# Designing a minibinder for an ESAT-6-like protein, side chain by side chain

A phenylalanine sits midway along a helical face of our target, an ESAT-6-like protein from an Erysipelotrichaceae bacterium. To one side of its ring lie leucines and more aromatic residues. To the other, nonpolar side chains mix with polar and charged ones.

Target sequence: MRRITVEPEQLELVAGRMEEENDMYIRQFQQLFNLIDVMSASWEGSDRTAFTTQVSAYQDDCRQLSFLCSLYIDFLRNSARAYRDIQDELTSEAMRLVN

The starting minibinder, 94 residues long: MSYIELLKKEVESAIERLDAIIEEVAKKSKSKKKGKKKKKALKIKDKARDKSEEVVDEVKEDPDATRDDVADAMIEVEYIVATAAIEAYLVIKR

Here is the predicted structure of the unmutated complex.
Amino acid sequence: MRRITVEPEQLELVAGRMEEENDMYIRQFQQLFNLIDVMSASWEGSDRTAFTTQVSAYQDDCRQLSFLCSLYIDFLRNSARAYRDIQDELTSEAMRLVN
Amino acid sequence: MSYIELLKKEVESAIERLDAIIEEVAKKSKSKKKGKKKKKALKIKDKARDKSEEVVDEVKEDPDATRDDVADAMIEVEYIVATAAIEAYLVIKR
């Protein structure tokens, strides 16, 4: 079994930074697709339809990536909380022995 | 509460979170096969539970297991569940 030497605070720090990056990524692709919607509203013909179909597929891919990133952020935060639960149980056991 | 009981509670909590993710993702799916895909995702959850329980058993059966070994096991459980969540999501979304 492998030892983990990272403190809970460092896991939370990395999770927070990843969350900030993921939030920025989400805002950026939402802005891009809003702009594309505005631009394509004045287009006509089958070329517009083919383009908007491909853009929609790409938009779905971007959403998948942001969701997968959020699952990893959850992993980091749940790991930090679990680590802290062990620390809190130690404190609780010590308090019961004193009292 | 013993550290083994804390680890067991972490497994139950982690599996509950995985189940909630599968339910939410399946609910939002527009696939005509979403029921079949959800069933496959639930099998992934069952395998993640089995793997997590093996981690618990490994620590439980080690008489030299330390507090740090329990902490490592908790992180491994979270990794197993996170990996399963990704796999389940992709099964439903494909």
């Amino acid at each position: 079994m492998r030892r983990i030497t990272v403190e809970p605070e460092q896991l939370e720090l990395v999770a927070g930074r990843m969350e900030e990056e993921n939030d920025m990524y989400i805002r950026q692709f939402q802005q891009l697709f809003n702009l594309i919607d505005v631009m394509s509203a004045s287009w006509e013909g089958s070329d517009r339809t083919a383009f908007t179909t491909q853009v929609s597929a790409y938009q779905d891919d971007c959403r998948q990536l942001s969701f997968l990133c959020s699952l990893y952020i959850d992993f980091l935060r749940n790991s930090a909380r679990a680590y802290r639960d062990i620390q809190d149980e130690l404190t609780s056991e010590a308090m019961r022995l004193v009292n | 509460m013993s550290y083994i009981e804390l680890l067991k509670k972490e497994v139950e909590s982690a599996i509950e979170r995985l189940d909630a993710i599968i339910e939410e993702v399946a609910k939002k799916s527009k696939s005509k096969k979403k029921g079949k895909k959800k069933k496959k995702a639930l099998k992934i959850k069952d395998k993640a539970r089995d793997k997590s329980e093996e981690v618990v058993d490994e620590v439980k059966e080690d008489p030299d297991a330390t507090r740090d070994d329990v902490a490592d096991a908790m992180i491994e459980v979270e990794y197993i569940v996170a990996t399963a969540a990704i796999e389940a999501y992709l099964v439903i979304k494909r």

Every structure and outcome here is a computer prediction, and none has been measured.

That phenylalanine is the target's F75. In the starting model, the binder's third helix runs across it, with the first helix alongside. Each design makes substitutions in the reference, the best binder so far. Target residues are identified as such; all others belong to the binder.

## 1. D68I+A82L+Y89S

What happens when the third helix takes D68I+A82L+Y89S?

Result: The design is predicted to bind better and becomes the reference. A82 reaches only target F75, whereas the longer leucine meets target L71, Y72 and F75, a natural setting for a hydrophobic side chain. I68 makes firmer contact with target R3. S89 largely gives up the tyrosine's hold on target Q64, F67 and L68, while L90 and K93 pick up that glutamine. Leucine is a plausible source of the gain, but the three effects cannot be separated.

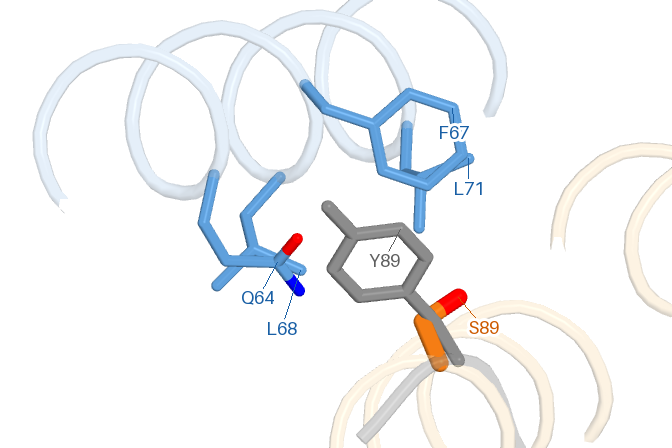
Y89S beside target Q64, F67, L68 and L71, with the old side chain in gray, the new one in orange and target residues in blue. The close-ups each come from a single predicted structure, whose polar contacts are dashed; some don't hold up in repeat predictions, and the text doesn't count them.

## 2. I21L+E78K

How does the binder respond to I21L+E78K?

Result: It scores far below the reference, with no reliable placement on the target. In the reference, first-helix I21 touches target L71, while third-helix E78 lies against target F75 and N78 and forms a salt bridge with target R81. Lysine would put a positive charge beside that arginine. This seems more disruptive than swapping isoleucine for leucine, though neither is tested alone.

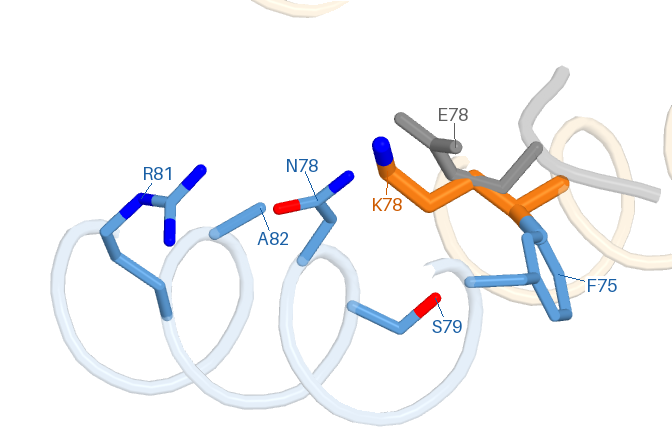
E78K with target F75, N78, S79, R81 and A82.

## 3. M1D+Y3L+L82M

What comes of M1D+Y3L+L82M, which alters the binder's N-terminal end and third helix?

Result: Predicted binding is far worse. Y3 rests against target I86, E89 and E93 and hydrogen-bonds to the last. Leucine touches target E89 and L90 but has no hydroxyl for that bond. M82 keeps target Y72 and F75 but loses target L71, and D1 drops a faint contact with target E89. Losing the tyrosine may matter, but any of the three could contribute.

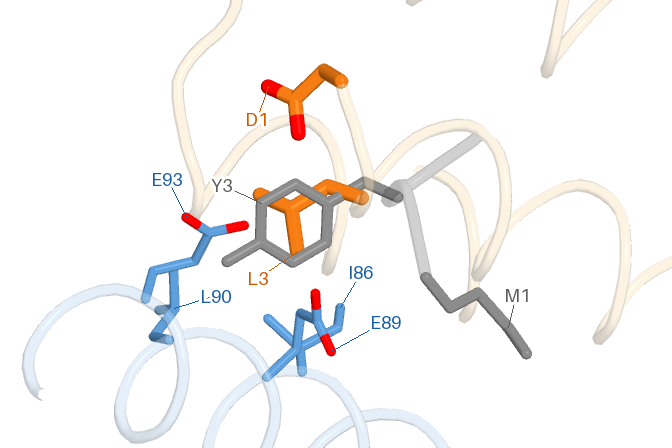
Y3L and M1D near target I86, E89, L90 and E93.

## 4. Y79K+L90F

Does Y79K+L90F, removing one ring from the third helix and adding another, make a difference?

Result: The design scores about level with the reference and is not kept. Lysine touches target F75 as the tyrosine does, presumably through its hydrocarbon stem. At position 90, phenylalanine trades leucine's contact with target Q64 for one with target L68. Either both positions are tolerant or the effects cancel.

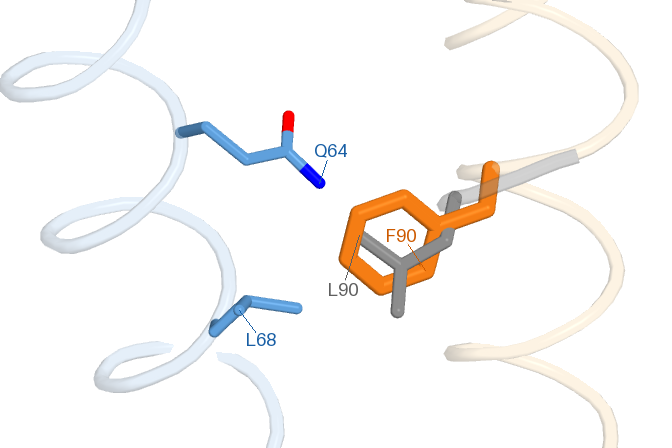
L90F with target Q64 and L68.

## 5. L6M

What does L6M do in the first helix?

Result: It scores above the reference and is carried forward. Leucine contacts target E89, while methionine spans target D85, I86 and E89. Its longer, unbranched chain probably reaches the isoleucine more easily while lying along the carbon stems of the two acids. Elsewhere, D72 gains contact with target R2, and I75 with target S79. Here the credit belongs to one substitution.

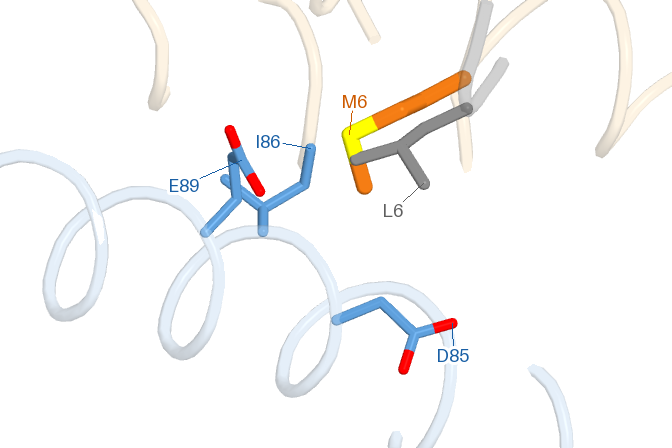
L6M alongside target D85, I86 and E89.

## 6. S2D+L82G

Where does S2D+L82G leave the binder?

Result: It is predicted to bind far worse, and the model finds no convincing complex. S2, in the opening loop, has no stable target contact, whereas L82 sits against target L71, Y72 and F75. Glycine removes that side chain entirely and tends to destabilize helices, making it the likelier cause.

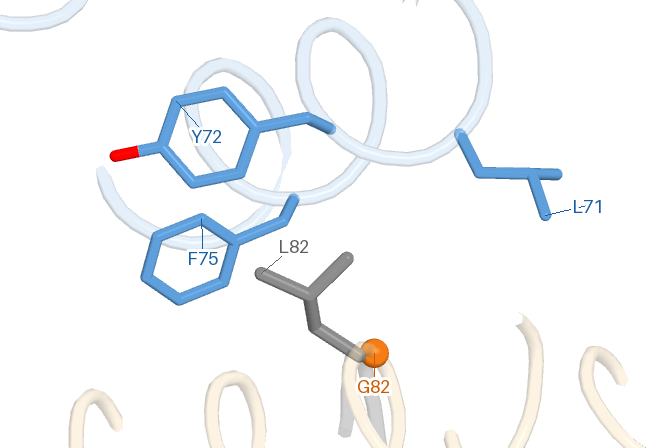
L82G with target L71, Y72 and F75.

## 7. E10L+A71F

How do the more hydrophobic side chains of E10L+A71F fare?

Result: The pair scores far below the reference, leaving the binding arrangement uncertain. Leucine cannot form the salt bridge that joins first-helix E10 to target R81. On the third helix, little A71 fits against target Y83 and I86, where a phenyl ring may have no room. Either change could account for the drop.

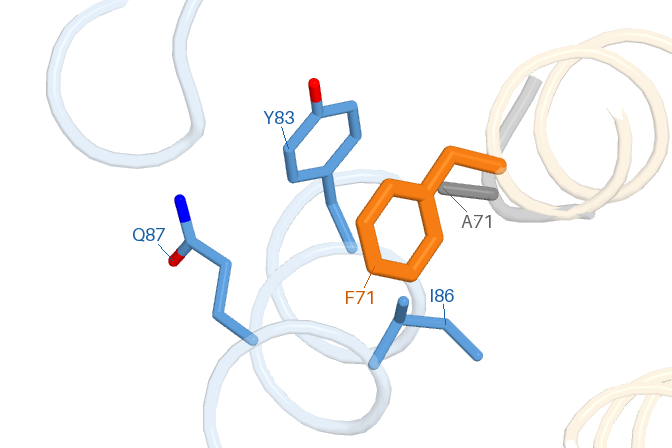
A71F, laid onto the reference's pose, with target Y83, I86 and Q87.

## 8. E78Q

What is the effect of E78Q, which removes a charge while keeping nearly the same shape?

Result: The design is predicted to bind worse. Both side chains touch target F75 and N78, and Y3 even gains target L90, so the contacts do not explain the loss. Attraction to target R81 may be involved: E78 bridges to it in earlier models, although not in this reference.

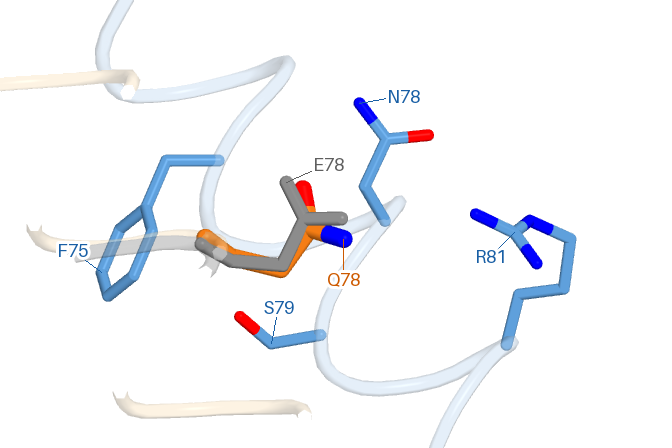
E78Q among target F75, N78, S79 and R81.

## 9. E58A+I75E+K93L

What follows from redistributing charge with E58A+I75E+K93L?

Result: Modelled binding is far worse, with no dependable structure for the complex. In the reference, second-helix E58 only grazes target M1. On the third helix, K93 touches target Q64, and I75 nestles against target S79 and Y83. A glutamate in that packed spot would probably pay a price for shedding water, though the other substitutions may share the blame.

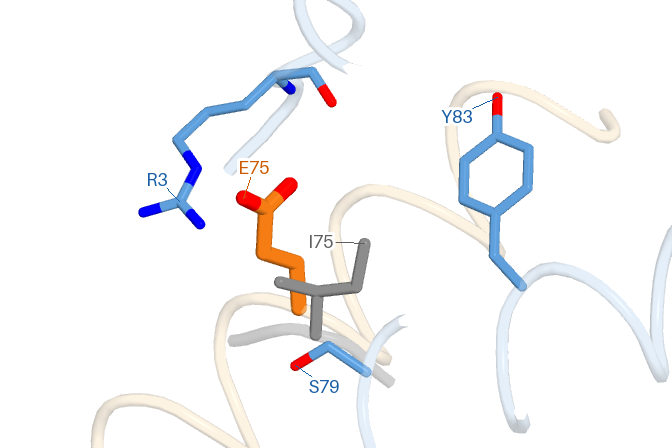
I75E, overlaid on the reference's pose, with target R3, S79 and Y83.

## 10. R17Y+E76M+L90T

How does R17Y+E76M+L90T compare with the reference?

Result: It scores far below, and its position on the target is unresolved. In the reference, first-helix R17 touches target N78, close to the like charge of target R81. E76 only brushes target M1, as L90 now does target Q64 and L68. Tyrosine would remove a possible repulsion, and these modest contacts offer no clear reason for so large a fall.

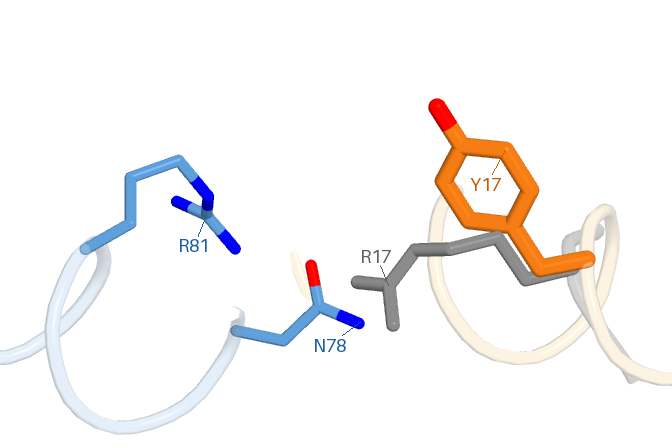
R17Y, placed in the reference's pose, with target N78 and R81.

## 11. E10Y+R17N+I68F

What does the model make of E10Y+R17N+I68F?

Result: This design is predicted to bind worse. Y10 touches target A82 but forfeits the salt bridge to target R81. Neither N17 nor F68 holds a steady contact, although E78 gains a hydrogen bond to target N78. As in design 7, losing E10 accompanies a decline, which suggests, without proving, that its charge is useful.

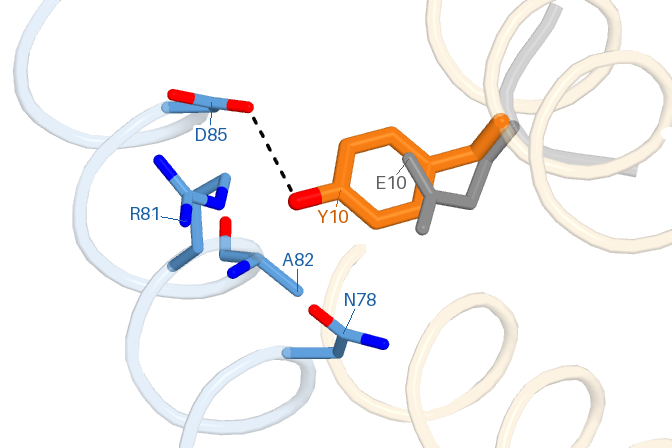
E10Y near target N78, R81, A82 and D85.

## 12. I68N

Does I68N, a polar substitution early in the third helix, change the prediction?

Result: The score is about the same, so the reference stays. Isoleucine skims target Y83, and asparagine skims target R3. Contacts from D72 to target R2 and from I75 to target Y83 disappear at no evident cost. Position 68 looks peripheral, with little need for a hydrophobic residue.

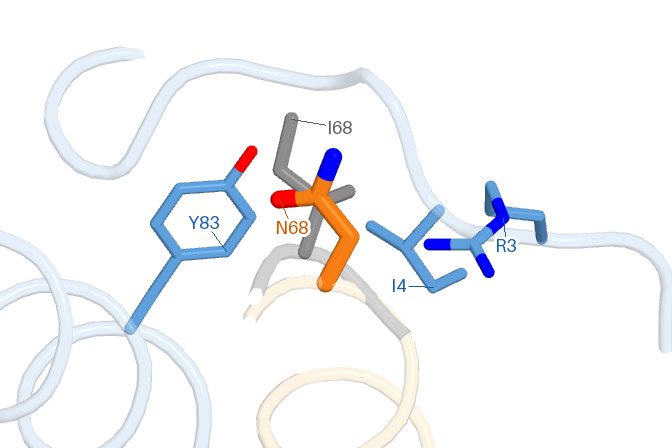
I68N with target R3, I4 and Y83.

## 13. E58D

What about E58D, which shortens an acid in the second helix?

Result: Predicted binding is essentially unchanged, and E58 stays. Aspartate keeps the charge but loses a glancing contact with target M1, which apparently contributes little.

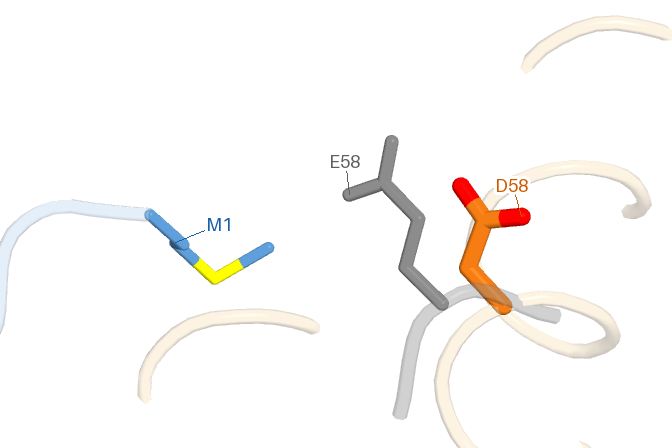
E58D and target M1.

## 14. Y3L+L82I+K93R

How does Y3L+L82I+K93R, spread along the interface, play out?

Result: The design scores far below the reference. R93 keeps target Q64 and adds a hydrogen bond to the backbone of target D60 and a salt bridge with target D61. However, L3 loses the hydrogen bond to target E93 and scarcely reaches target I86 and E89. I82 loses target Y72, and I75 loses target S79. As in design 3, positions 3 and 82 change together, and new bonds at the edge do not appear to compensate.

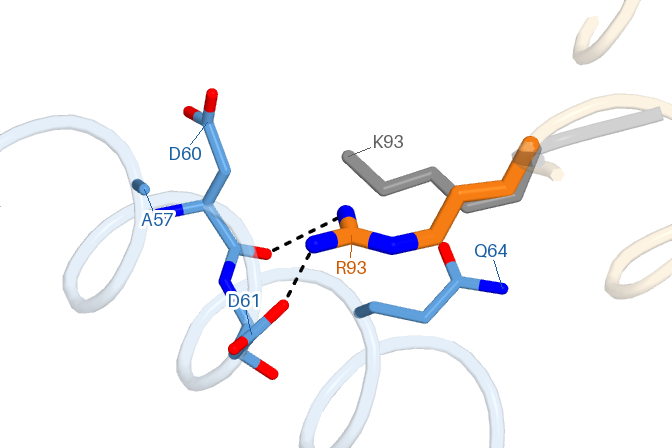
K93R with target A57, D60, D61 and Q64.

## 15. E10R+R17W+E78Y

What happens when E10R+R17W+E78Y replaces three charged residues?

Result: The binder is predicted to bind far worse and cannot be placed with confidence. The substitutions remove both acids near target R81 and put a positive charge in place of one. They also introduce bulky rings at two positions that contact target N78. Repulsion and crowding are both plausible explanations.

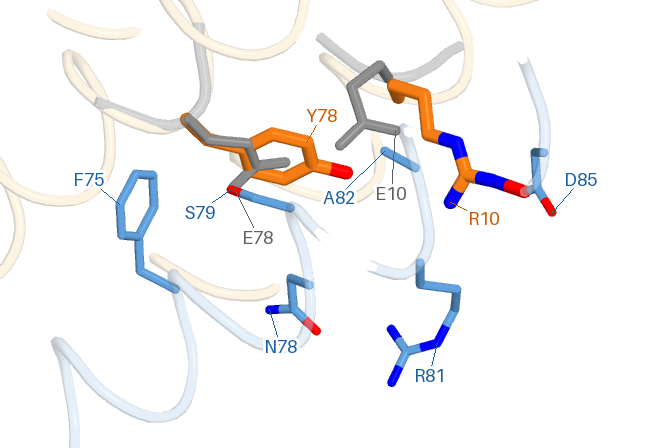
E78Y and E10R with target F75, N78, S79, R81, A82 and D85.

## 16. I75V+A85M

What does I75V+A85M do by shrinking one third-helix side chain and lengthening another?

Result: It scores above the reference and replaces it. A85 hardly reaches target L71, whereas methionine settles against it. V75 retains target S79 and Y83 and adds target F75. Elsewhere, I21 gains target F67, V70 gains target I86, and D72 hydrogen-bonds to target Y83, while R17 leaves target N78. The pair may let the helices seat more snugly, but neither substitution is tested alone.

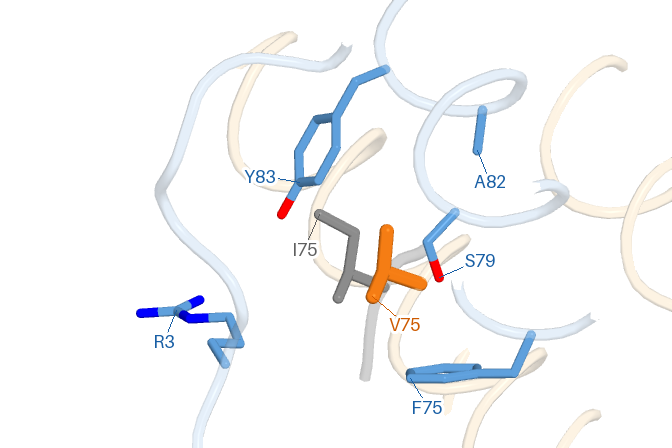
I75V with target R3, F75, S79, A82 and Y83.

## 17. L82M+I86K

How does the third helix respond to L82M+I86K?

Result: The design scores on a par with the reference and is not adopted. M82 preserves the contacts with target L71, Y72 and F75. K86 still touches target L68, probably through its carbon chain, while I21 loses target L71. Methionine's acceptability here hints that the N-terminal substitutions drove the fall in design 3, although the surrounding sequence differs.

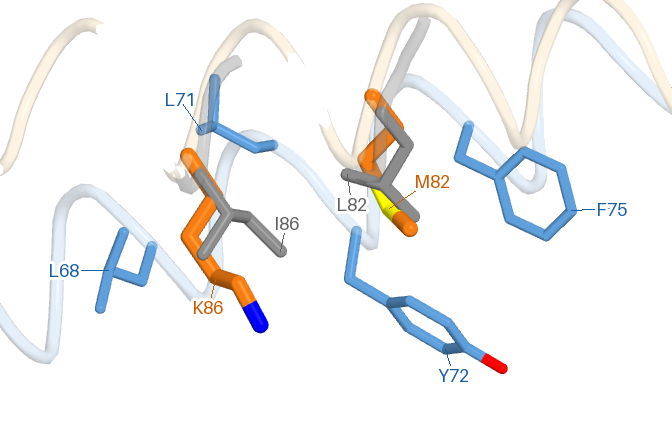
L82M and I86K with target L68, L71, Y72 and F75.

## The best design

Design 16 is the best overall. It carries L6M+D68I+I75V+A82L+A85M+Y89S, has a confidently modelled interface, and is predicted to bind far better than the start.

Its sequence: MSYIEMLKKEVESAIERLDAIIEEVAKKSKSKKKGKKKKKALKIKDKARDKSEEVVDEVKEDPDATRIDVADAMVEVEYIVLTAMIEASLVIKR

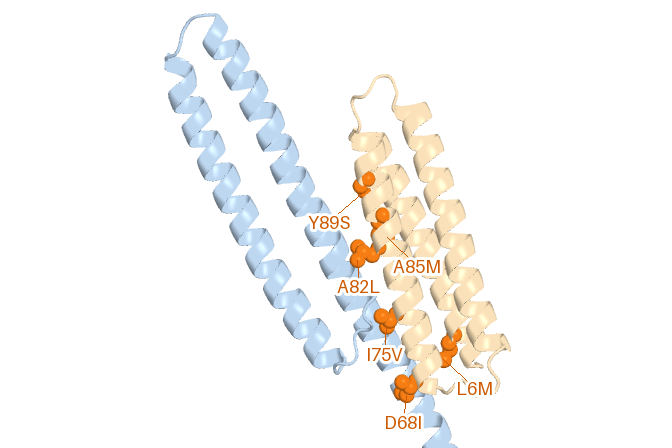
The whole final complex, with the target in pale blue, the binder in pale orange and side chains that differ from the start as orange spheres.

## What this target wants

The predictions favor well-fitted hydrophobic side chains along the target's F67, L68, L71, Y72 and F75. Leucine or methionine suits position 82, supported by M85, I21 and V25. Toward target Y83 and I86, the best design uses compact V75 and A71, with M74 nearby. Methionine at position 6 is the one improvement shown in isolation.

Among polar contacts, the predictions favor acids facing target R81. Glutamate beats glutamine at 78, and combined substitutions point to keeping E10, as well as Y3 with its hydrogen bond to target E93. Positions 58, 68, 79 and 86 appear more forgiving.

The likely things to avoid are positive charge at 10 or 78, glycine at 82, a large ring at 71, an acid at 75 and leucine at 3. Each was tried only alongside other substitutions, so these cautions remain inferences.